The target is a stress-response A/B barrel domain-containing protein from leotiomyceta.

Target sequence, whose residues carry no prefix: MPITRVTMFKIPDPEHQKQVLEKYKSLAKEAMKDGKLYILSLTAGRPHDDPRRKGYTVTAISRFASMEDMQYYDSQCAAHASLKQFVGPLKEDVMTVFFEADVEA

Starting antibody Fv, with heavy (H:) and light (L:) chains each numbered sequentially: VH: QVQLQQSGPRLVRPSQTLSLTCAISGDSITNKDSIWNWIRQSPSRGLEWLGYTYAGKFVGNDYAVSVKSRITVNPDTSRNQFTLQLNSVTPEDTALYYCARYHVEGGFDYWGQGTLVTVSS VL: QSALTQPASVSGSPGQSITISCTGTSSDASGSGGISWYQQHPDKAPKVLLYYNNKRASGVSSRFSGSKSGNTASLTISGLQAEDQADYHCSSEPGYDPPVFGGGTKLTVL

This is the structural model for those sequences.
Amino acid sequence: MPITRVTMFKIPDPEHQKQVLEKYKSLAKEAMKDGKLYILSLTAGRPHDDPRRKGYTVTAISRFASMEDMQYYDSQCAAHASLKQFVGPLKEDVMTVFFEADVEA
Amino acid sequence: QVQLQQSGPRLVRPSQTLSLTCAISGDSITNKDSIWNWIRQSPSRGLEWLGYTYAGKFVGNDYAVSVKSRITVNPDTSRNQFTLQLNSVTPEDTALYYCARYHVEGGFDYWGQGTLVTVSS
Amino acid sequence: QSALTQPASVSGSPGQSITISCTGTSSDASGSGGISWYQQHPDKAPKVLLYYNNKRASGVSSRFSGSKSGNTASLTISGLQAEDQADYHCSSEPGYDPPVFGGGTKLTVL
């Protein structure tokens, strides 16, 4: 079952937001499992300035073929670890959810 | 290979600032896949992570809550080294202090030799 | 972050296998890059054994292996040898949250 993952960050400095997006671009090309690309898709961007964003300023949406691949991304992917270490000192908050689609239109 | 060499005083009086330096060889402090850490060890608390610096395109830091109000970790890219400053020390800060590299492909894979710091009147 | 809990001590005889547990109470134990394991002999700095739960560091014997189930990571040492007598530490990997070390486990080889 494919897994959709959504991560949102509160990163107040716009220059840091751009740098995090650059890291996501590198991540999409560098993340490997057993020598092969395994992230089905990755989209990242900056939410528009709307009060409903609640201060979250960077969003990434990724998709994985299985829960196993999503868990590998979480705990064993060196490219993702590099991103996390990059973002850690820059963010004020992070929220991550992941799910199997209950609804597809 | 990568080596971390520590220096700094071994005796510090209460209320003073503990300052230690960690010199890096075999890697660059600006390595995008590494963070540079201070960790201390005592019989009562075991290993205790204190803080790190990241010194890539920007400088970033994070610190343990227990010391956050008193600690600073600064990189010196020109000398390829980083420092620990811990203000307002008490005897509870007596410990064996290590610097260590964390690398995404190896964990805490290189450690300094350790510096036993005693805080005493 | 929540503490990582290790048994204070474990013991085994030469040739046996032993397992040391590391249990977290936060999602970081399961989701922040996993758990790493370190061996520390007296008067020496810690030495990395495993990272990302089960990846063996360079030069580390295949007698050392790791696993994780739920919030509990395990280090297994097979074919126990006298030189394995040491302290063993687990640590959460740095991620969005800072790393945390477990309390340590003293292994005695009898």

Every structure and effect described here comes from computational prediction, not from measurement.

Round 1 pairs H:K57S with L:G31K, and predicted affinity stays about that of the starting design. In CDR-H2, H:Lys57 only grazes the target's Glu22, and the serine grazes Phe86 instead. In CDR-L1, L:Gly31 lies at the edge of Asp74, yet the lysine finds no steady partner despite its complementary charge. Elsewhere, L:Tyr52 loses its packing against Ala78, and L:Lys55 its hydrogen bond to the Gln76 backbone, with little net effect. Neither substitution is kept.

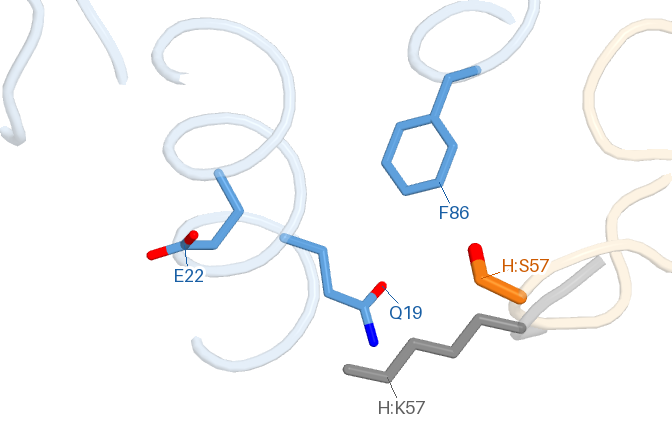
H:K57S beside Gln19, Glu22 and Phe86, with the old side chain in gray, the new one in orange and the target's residues in blue. These views use one predicted model apiece and draw its polar contacts as dashes; the description keeps to bonds found in a majority of the models.

In round 2, where L:E93D is made, predicted affinity climbs. The substitution keeps the negative charge of this CDR-L3 residue and shortens it by one methylene group. Neither side chain makes steady contact with the target, and the only interface change is the loss of the L:Lys55 hydrogen bond to the Gln76 backbone, so the contacts do not explain the gain. Aspartate may suit the conformation of the loop itself. L:E93D is carried forward.

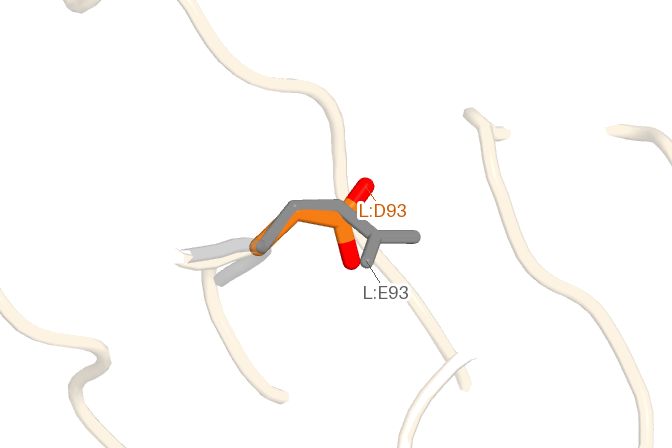
L:E93D, with no target residue near enough to be drawn.

Round 3 assesses L:Y52N with L:Y96D, and the binder is predicted to fall far short of the best design so far. L:Tyr52, in CDR-L2, rests against Gln76 and Ala78 and makes a backbone hydrogen bond with Gln76. L:Tyr96, in CDR-L3, lies among Phe9, Leu83, Lys84, Val87 and Val94 and makes a backbone hydrogen bond with Lys91. The variant cannot be placed reliably on the target. Small polar groups probably cannot replace the rings' packing surface, and aspartate would be costly to bury in so nonpolar a patch, but the two effects cannot be separated. Both tyrosines stay.

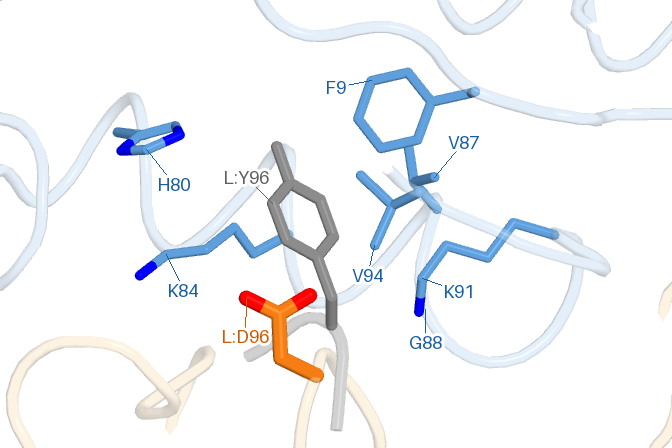
L:Y96D among target residues including Phe9, Lys84, Val87, Lys91 and Val94.

Round 4 makes L:N54I: modelled binding deteriorates. L:Asn54, in CDR-L2, hydrogen-bonds to Gln76, whereas isoleucine has no polar side-chain group and merely brushes it. The neighboring L:Tyr52 also loses its backbone hydrogen bond with Gln76. New packing of H:Val104 against Gln85 apparently does not compensate, and the asparagine is retained.

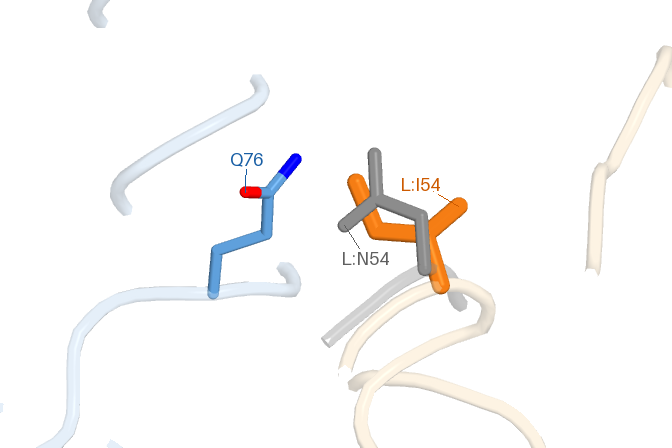
L:N54I beside the target's Gln76.

In round 5, L:S32G appears neutral for predicted binding. L:Ser32, in CDR-L1, makes glancing contact with Asp74 and Lys84, and glycine is similarly peripheral to Asp74 and Ser75. The serine hydroxyl seems to contribute little, and the best design so far is unchanged.

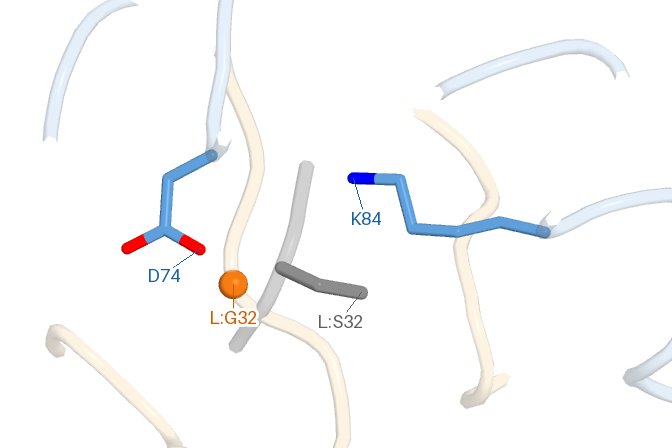
L:S32G with the target's Asp74 and Lys84.

Round 6 introduces H:Y102S, and computed affinity is diminished. The tyrosine, in CDR-H3, leans against Gln85, while the much shorter serine has no lasting contact. Other residues loosen too: H:Asp33 loses its hydrogen bond to Ser82, H:Tyr54 its packing with Phe86, and H:Val104 its packing with Ala81, which L:Tyr52 takes up. This spread suggests that the ring helps position its neighbors. The substitution is dropped.

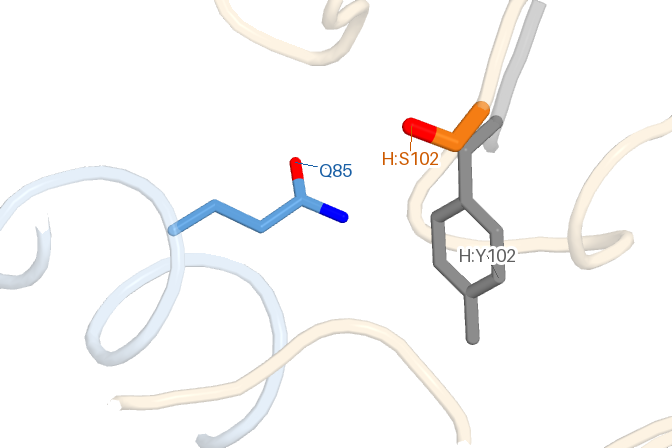
H:Y102S beside the target's Gln85.

Where L:S32R is made, in round 7, predicted affinity is essentially preserved. Serine skims Asp74 and Lys84, and arginine skims only Asp74, forming no salt bridge. Placing an opposite charge near an acidic residue does not ensure that they pair. The arginine is not adopted.

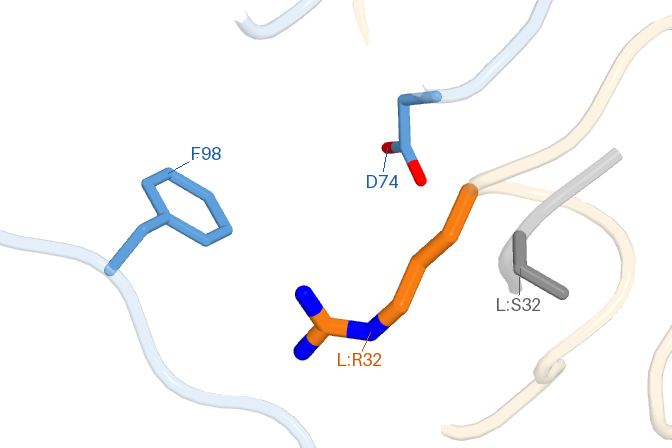
L:S32R with the target's Asp74 and Phe98, the old binder superimposed on the new pose.

Round 8 assesses L:G34K, and the modelled binder greatly underperforms the best design so far. L:Gly34, in CDR-L1, just reaches Ser75, and with lysine there is no dependable bound structure to inspect. A long charged side chain may have no room here, or the loop may need a backbone shape that glycine adopts easily. The glycine stays.

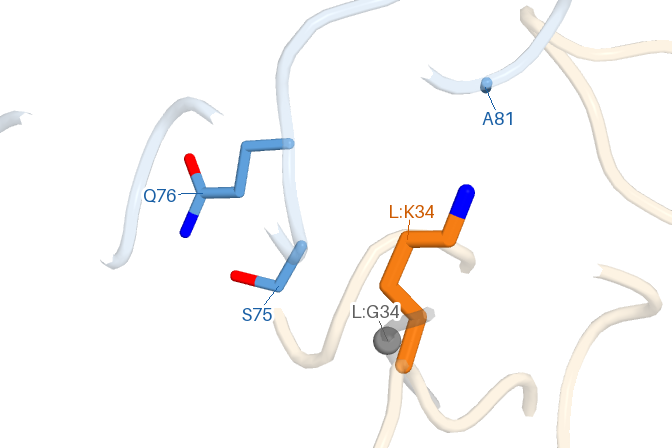
L:G34K with the target's Ser75, Gln76 and Ala81.

Round 9 makes L:N54L: predicted binding weakens. Leucine is close to asparagine in shape but lacks its amide, and the hydrogen bond to Gln76 gives way to a faint contact. As with isoleucine, L:Tyr52 loses its backbone hydrogen bond with Gln76, although this time L:Lys55 regains its own bond to that residue. The repeated pattern suggests that L:Asn54 helps align CDR-L2 on the target. Leucine is set aside.

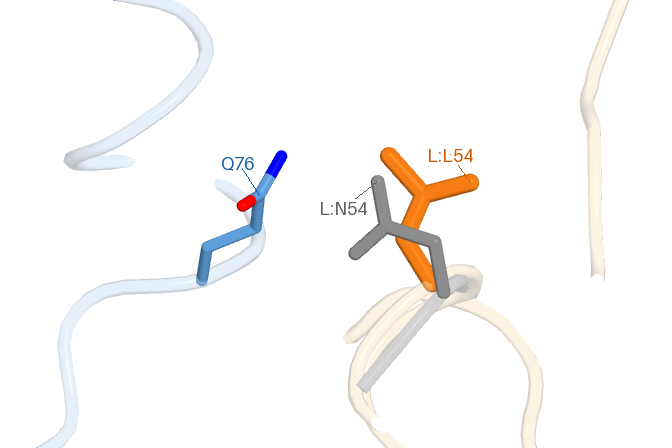
L:N54L beside the target's Gln76.

In round 10, H:G60F together with L:S32N appears to compromise predicted binding severely. Beforehand, H:Gly60 in CDR-H2 lightly touches Pro89, and L:Ser32 lightly touches Asp74 and Lys84. Afterward, the binder's placement is uncertain. Because light-chain position 32 tolerates both glycine and arginine, the bulky phenylalanine is the likelier cause, though it is not tested alone. Neither change is kept.

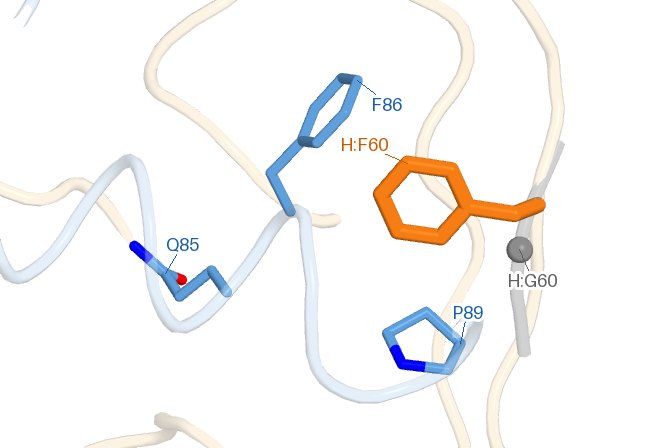
H:G60F with the target's Gln85, Phe86 and Pro89.

Round 11 combines H:Y102V and L:Y52Q, and expected affinity is sharply diminished. The pair removes the ring that meets Gln85 and the ring that covers Gln76 and Ala78, and no trustworthy complex results. Valine has less reach than tyrosine, and glutamine lacks its broad, rigid face, so either could contribute. Both tyrosines are retained.

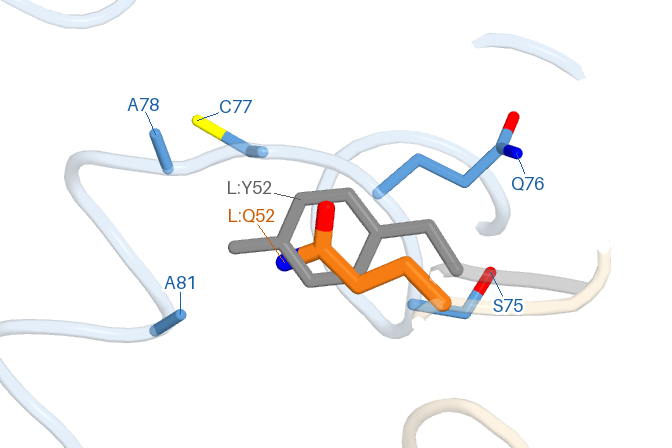
L:Y52Q with the target's Ser75, Gln76, Cys77, Ala78 and Ala81.

In round 12, where H:Y54E is made, modelled affinity is about preserved. The CDR-H2 tyrosine packs against Phe86, whereas glutamate only skirts Gln85 and Phe86, and L:Tyr96 loses contact with Leu83. Meanwhile, H:Lys32 gains a salt bridge with the target's Glu30 and a backbone hydrogen bond with Ser82, and H:Phe58 settles against Gln19. These gains may offset the losses, so a neutral result need not mean an unchanged interface. The tyrosine stays.

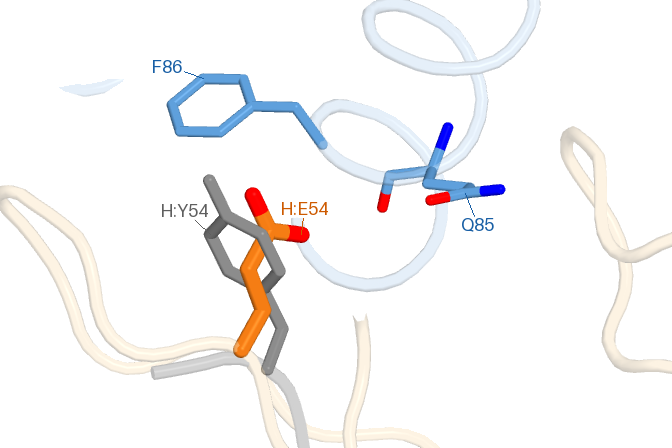
H:Y54E beside the target's Gln85 and Phe86.

Round 13 assesses H:F58V, and the binder is predicted to outperform the best design so far. Both side chains at this CDR-H2 position pack against Phe86 and Leu90, so valine keeps the hydrophobic contact with less bulk. Packing against Gln85 passes from H:Tyr102 to H:Val104, which suggests that the smaller residue lets the heavy chain seat a little differently. H:F58V is carried forward with L:E93D.

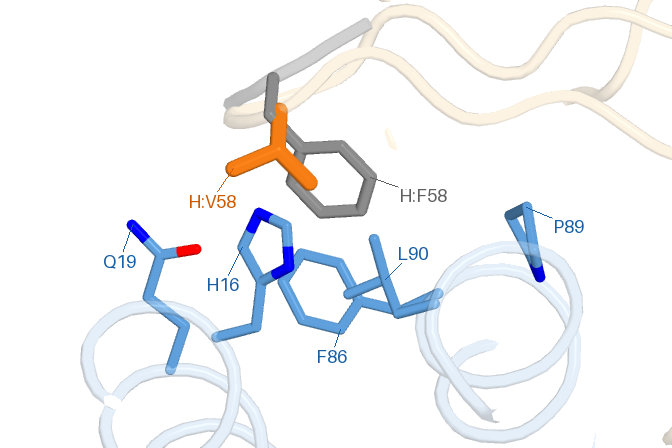
H:F58V among the target's His16, Gln19, Phe86, Pro89 and Leu90.

Round 14 makes L:Y96W: computed binding holds steady. Tryptophan reproduces the tyrosine's packing with Phe9, Leu83, Lys84, Val87 and Val94 and keeps the backbone hydrogen bond with Lys91, while H:Tyr54 adds contact with Gln85. The site seems to reward an aromatic surface without requiring the tyrosine hydroxyl. With no clear gain, tyrosine remains.

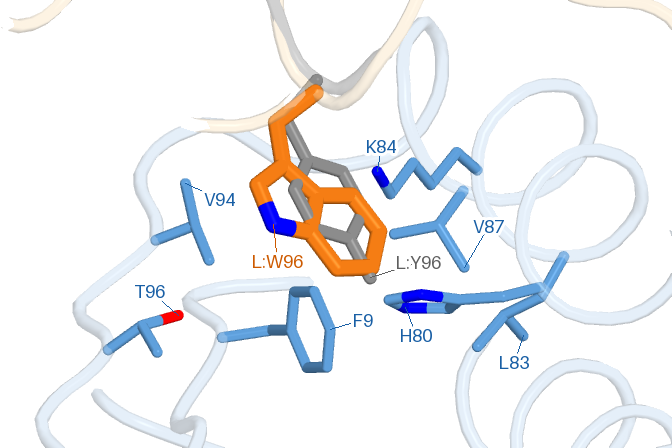
L:Y96W among target residues including Phe9, Leu83, Lys84, Val87 and Val94.

In round 15, H:K32R with L:N54R appears to compromise predicted binding. H:Lys32, in CDR-H1, sits near the like charge of the target's Lys23, and its replacement instead grazes Ser82. L:Arg54 fails to keep the asparagine's hydrogen bond to Gln76, and L:Tyr52 again loses its backbone bond there. The resemblance to the isoleucine and leucine variants points to light-chain position 54, although the heavy-chain change may share the cost. Both are discarded.

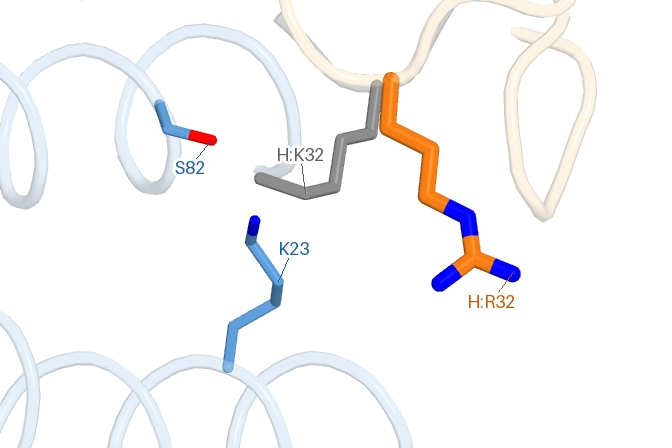
H:K32R with the target's Lys23 and Ser82.

Round 16 introduces L:G95E, and predicted affinity is reduced. The CDR-L3 glycine scarcely meets Lys84, whereas glutamate packs against it and forms a salt bridge. H:Lys32 also moves clear of Lys23. These changes look favorable and do not explain the result. Losing glycine may strain the loop next to L:Tyr96, or the salt bridge may not repay the cost of stripping water from the charges. The glycine is kept.

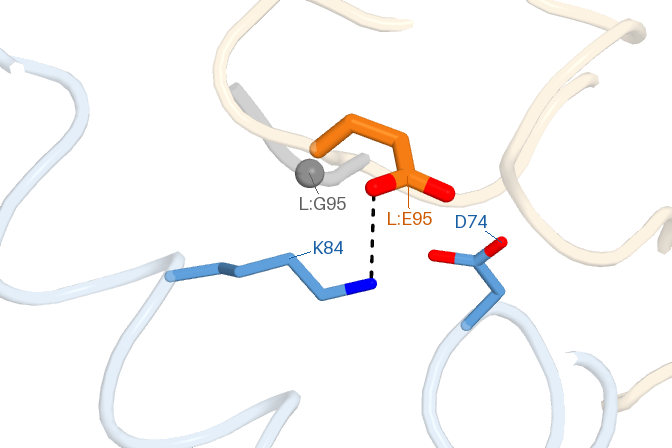
L:G95E with the target's Asp74 and Lys84.

Where H:K57G and L:S32L are made together, in round 17, modelled affinity rises. Both positions remain peripheral: glycine brushes Phe86 as lysine does, and leucine brushes Asp74 where serine brushes Asp74 and Ser75. Elsewhere, H:Tyr54 gains packing with Gln85, L:Tyr96 gains packing with Lys91, and H:Lys32 no longer lies close to Lys23, though H:Val58 loses Phe86. The benefit may come from this broader adjustment, and neither substitution can be credited alone. Both are carried forward.

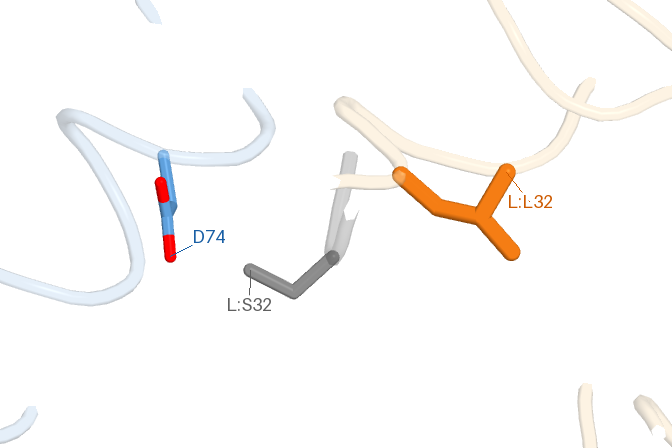
L:S32L beside the target's Asp74.

Round 18 assesses H:V104L with L:Y96Q, and the binder is predicted to perform far below the best design so far. H:Val104, in CDR-H3, fits against Ala78 and Ala81, while L:Tyr96 contacts Phe9, Lys84, Val87, Lys91 and Val94. The variant yields no reliable binding geometry. Leucine may crowd the alanines, and glutamine probably covers the nonpolar patch poorly, but their shares of the loss are unknown. Neither is adopted.

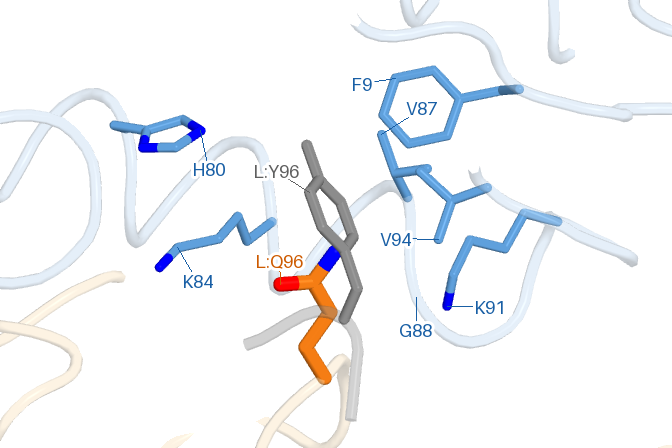
L:Y96Q among target residues including Phe9, Lys84, Val87, Lys91 and Val94.

The best design overall carries H:K57G, H:F58V, L:S32L and L:E93D. It is predicted to bind far better than the starting design, and its interface is modelled with confidence.

Its sequence is: VH: QVQLQQSGPRLVRPSQTLSLTCAISGDSITNKDSIWNWIRQSPSRGLEWLGYTYAGGVVGNDYAVSVKSRITVNPDTSRNQFTLQLNSVTPEDTALYYCARYHVEGGFDYWGQGTLVTVSS VL: QSALTQPASVSGSPGQSITISCTGTSSDASGLGGISWYQQHPDKAPKVLLYYNNKRASGVSSRFSGSKSGNTASLTISGLQAEDQADYHCSSDPGYDPPVFGGGTKLTVL

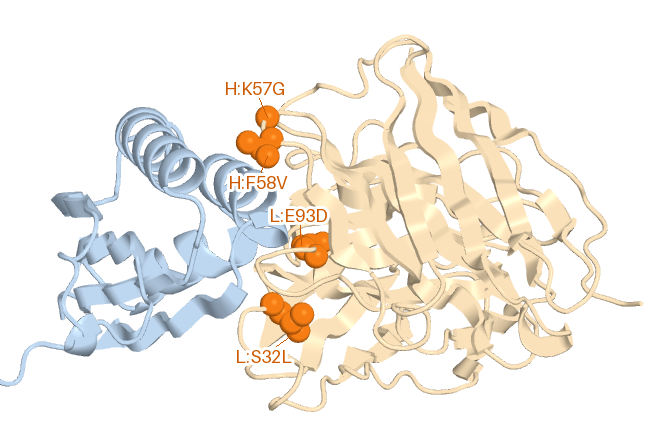
The whole final complex, with the target in pale blue, the binder in pale orange and the side chains that differ from the start as orange spheres.

Against this target, the predictions favor a binder that covers the largely helical stretch from Ser75 to Lys91. On the light chain, they favor an aromatic residue at position 96, tyrosine or tryptophan, against the patch around Phe9, Val87 and Val94. They also favor L:Tyr52 and the short amide of L:Asn54 at Gln76. On the heavy chain, H:Lys32 and H:Asp33 hydrogen-bond with Ser82, H:Ser34 and H:Ile35 engage Gln85, and H:Tyr54, which is replaceable, lies against Gln85 and Phe86. Compact hydrophobic residues suit position 58, against His16 and Leu90, and position 104, against Ala78 and Ala81, with H:Glu105 also resting on Ala78. Tyrosine is preferred at heavy-chain position 102, perhaps as support for its neighbors.

The predictions disfavor trading L:Tyr52, L:Tyr96 or H:Tyr102 for smaller nonaromatic residues, although the light-chain evidence comes from paired substitutions. They also disfavor giving up the L:Asn54 hydrogen bond, or placing large side chains at L:Gly34, L:Gly95 and probably H:Gly60, even when a salt bridge results. What they reward is keeping the main contacts intact while adjusting the residues around them: valine at heavy-chain position 58, aspartate at light-chain position 93, and H:Gly57 together with L:Leu32 at the rim.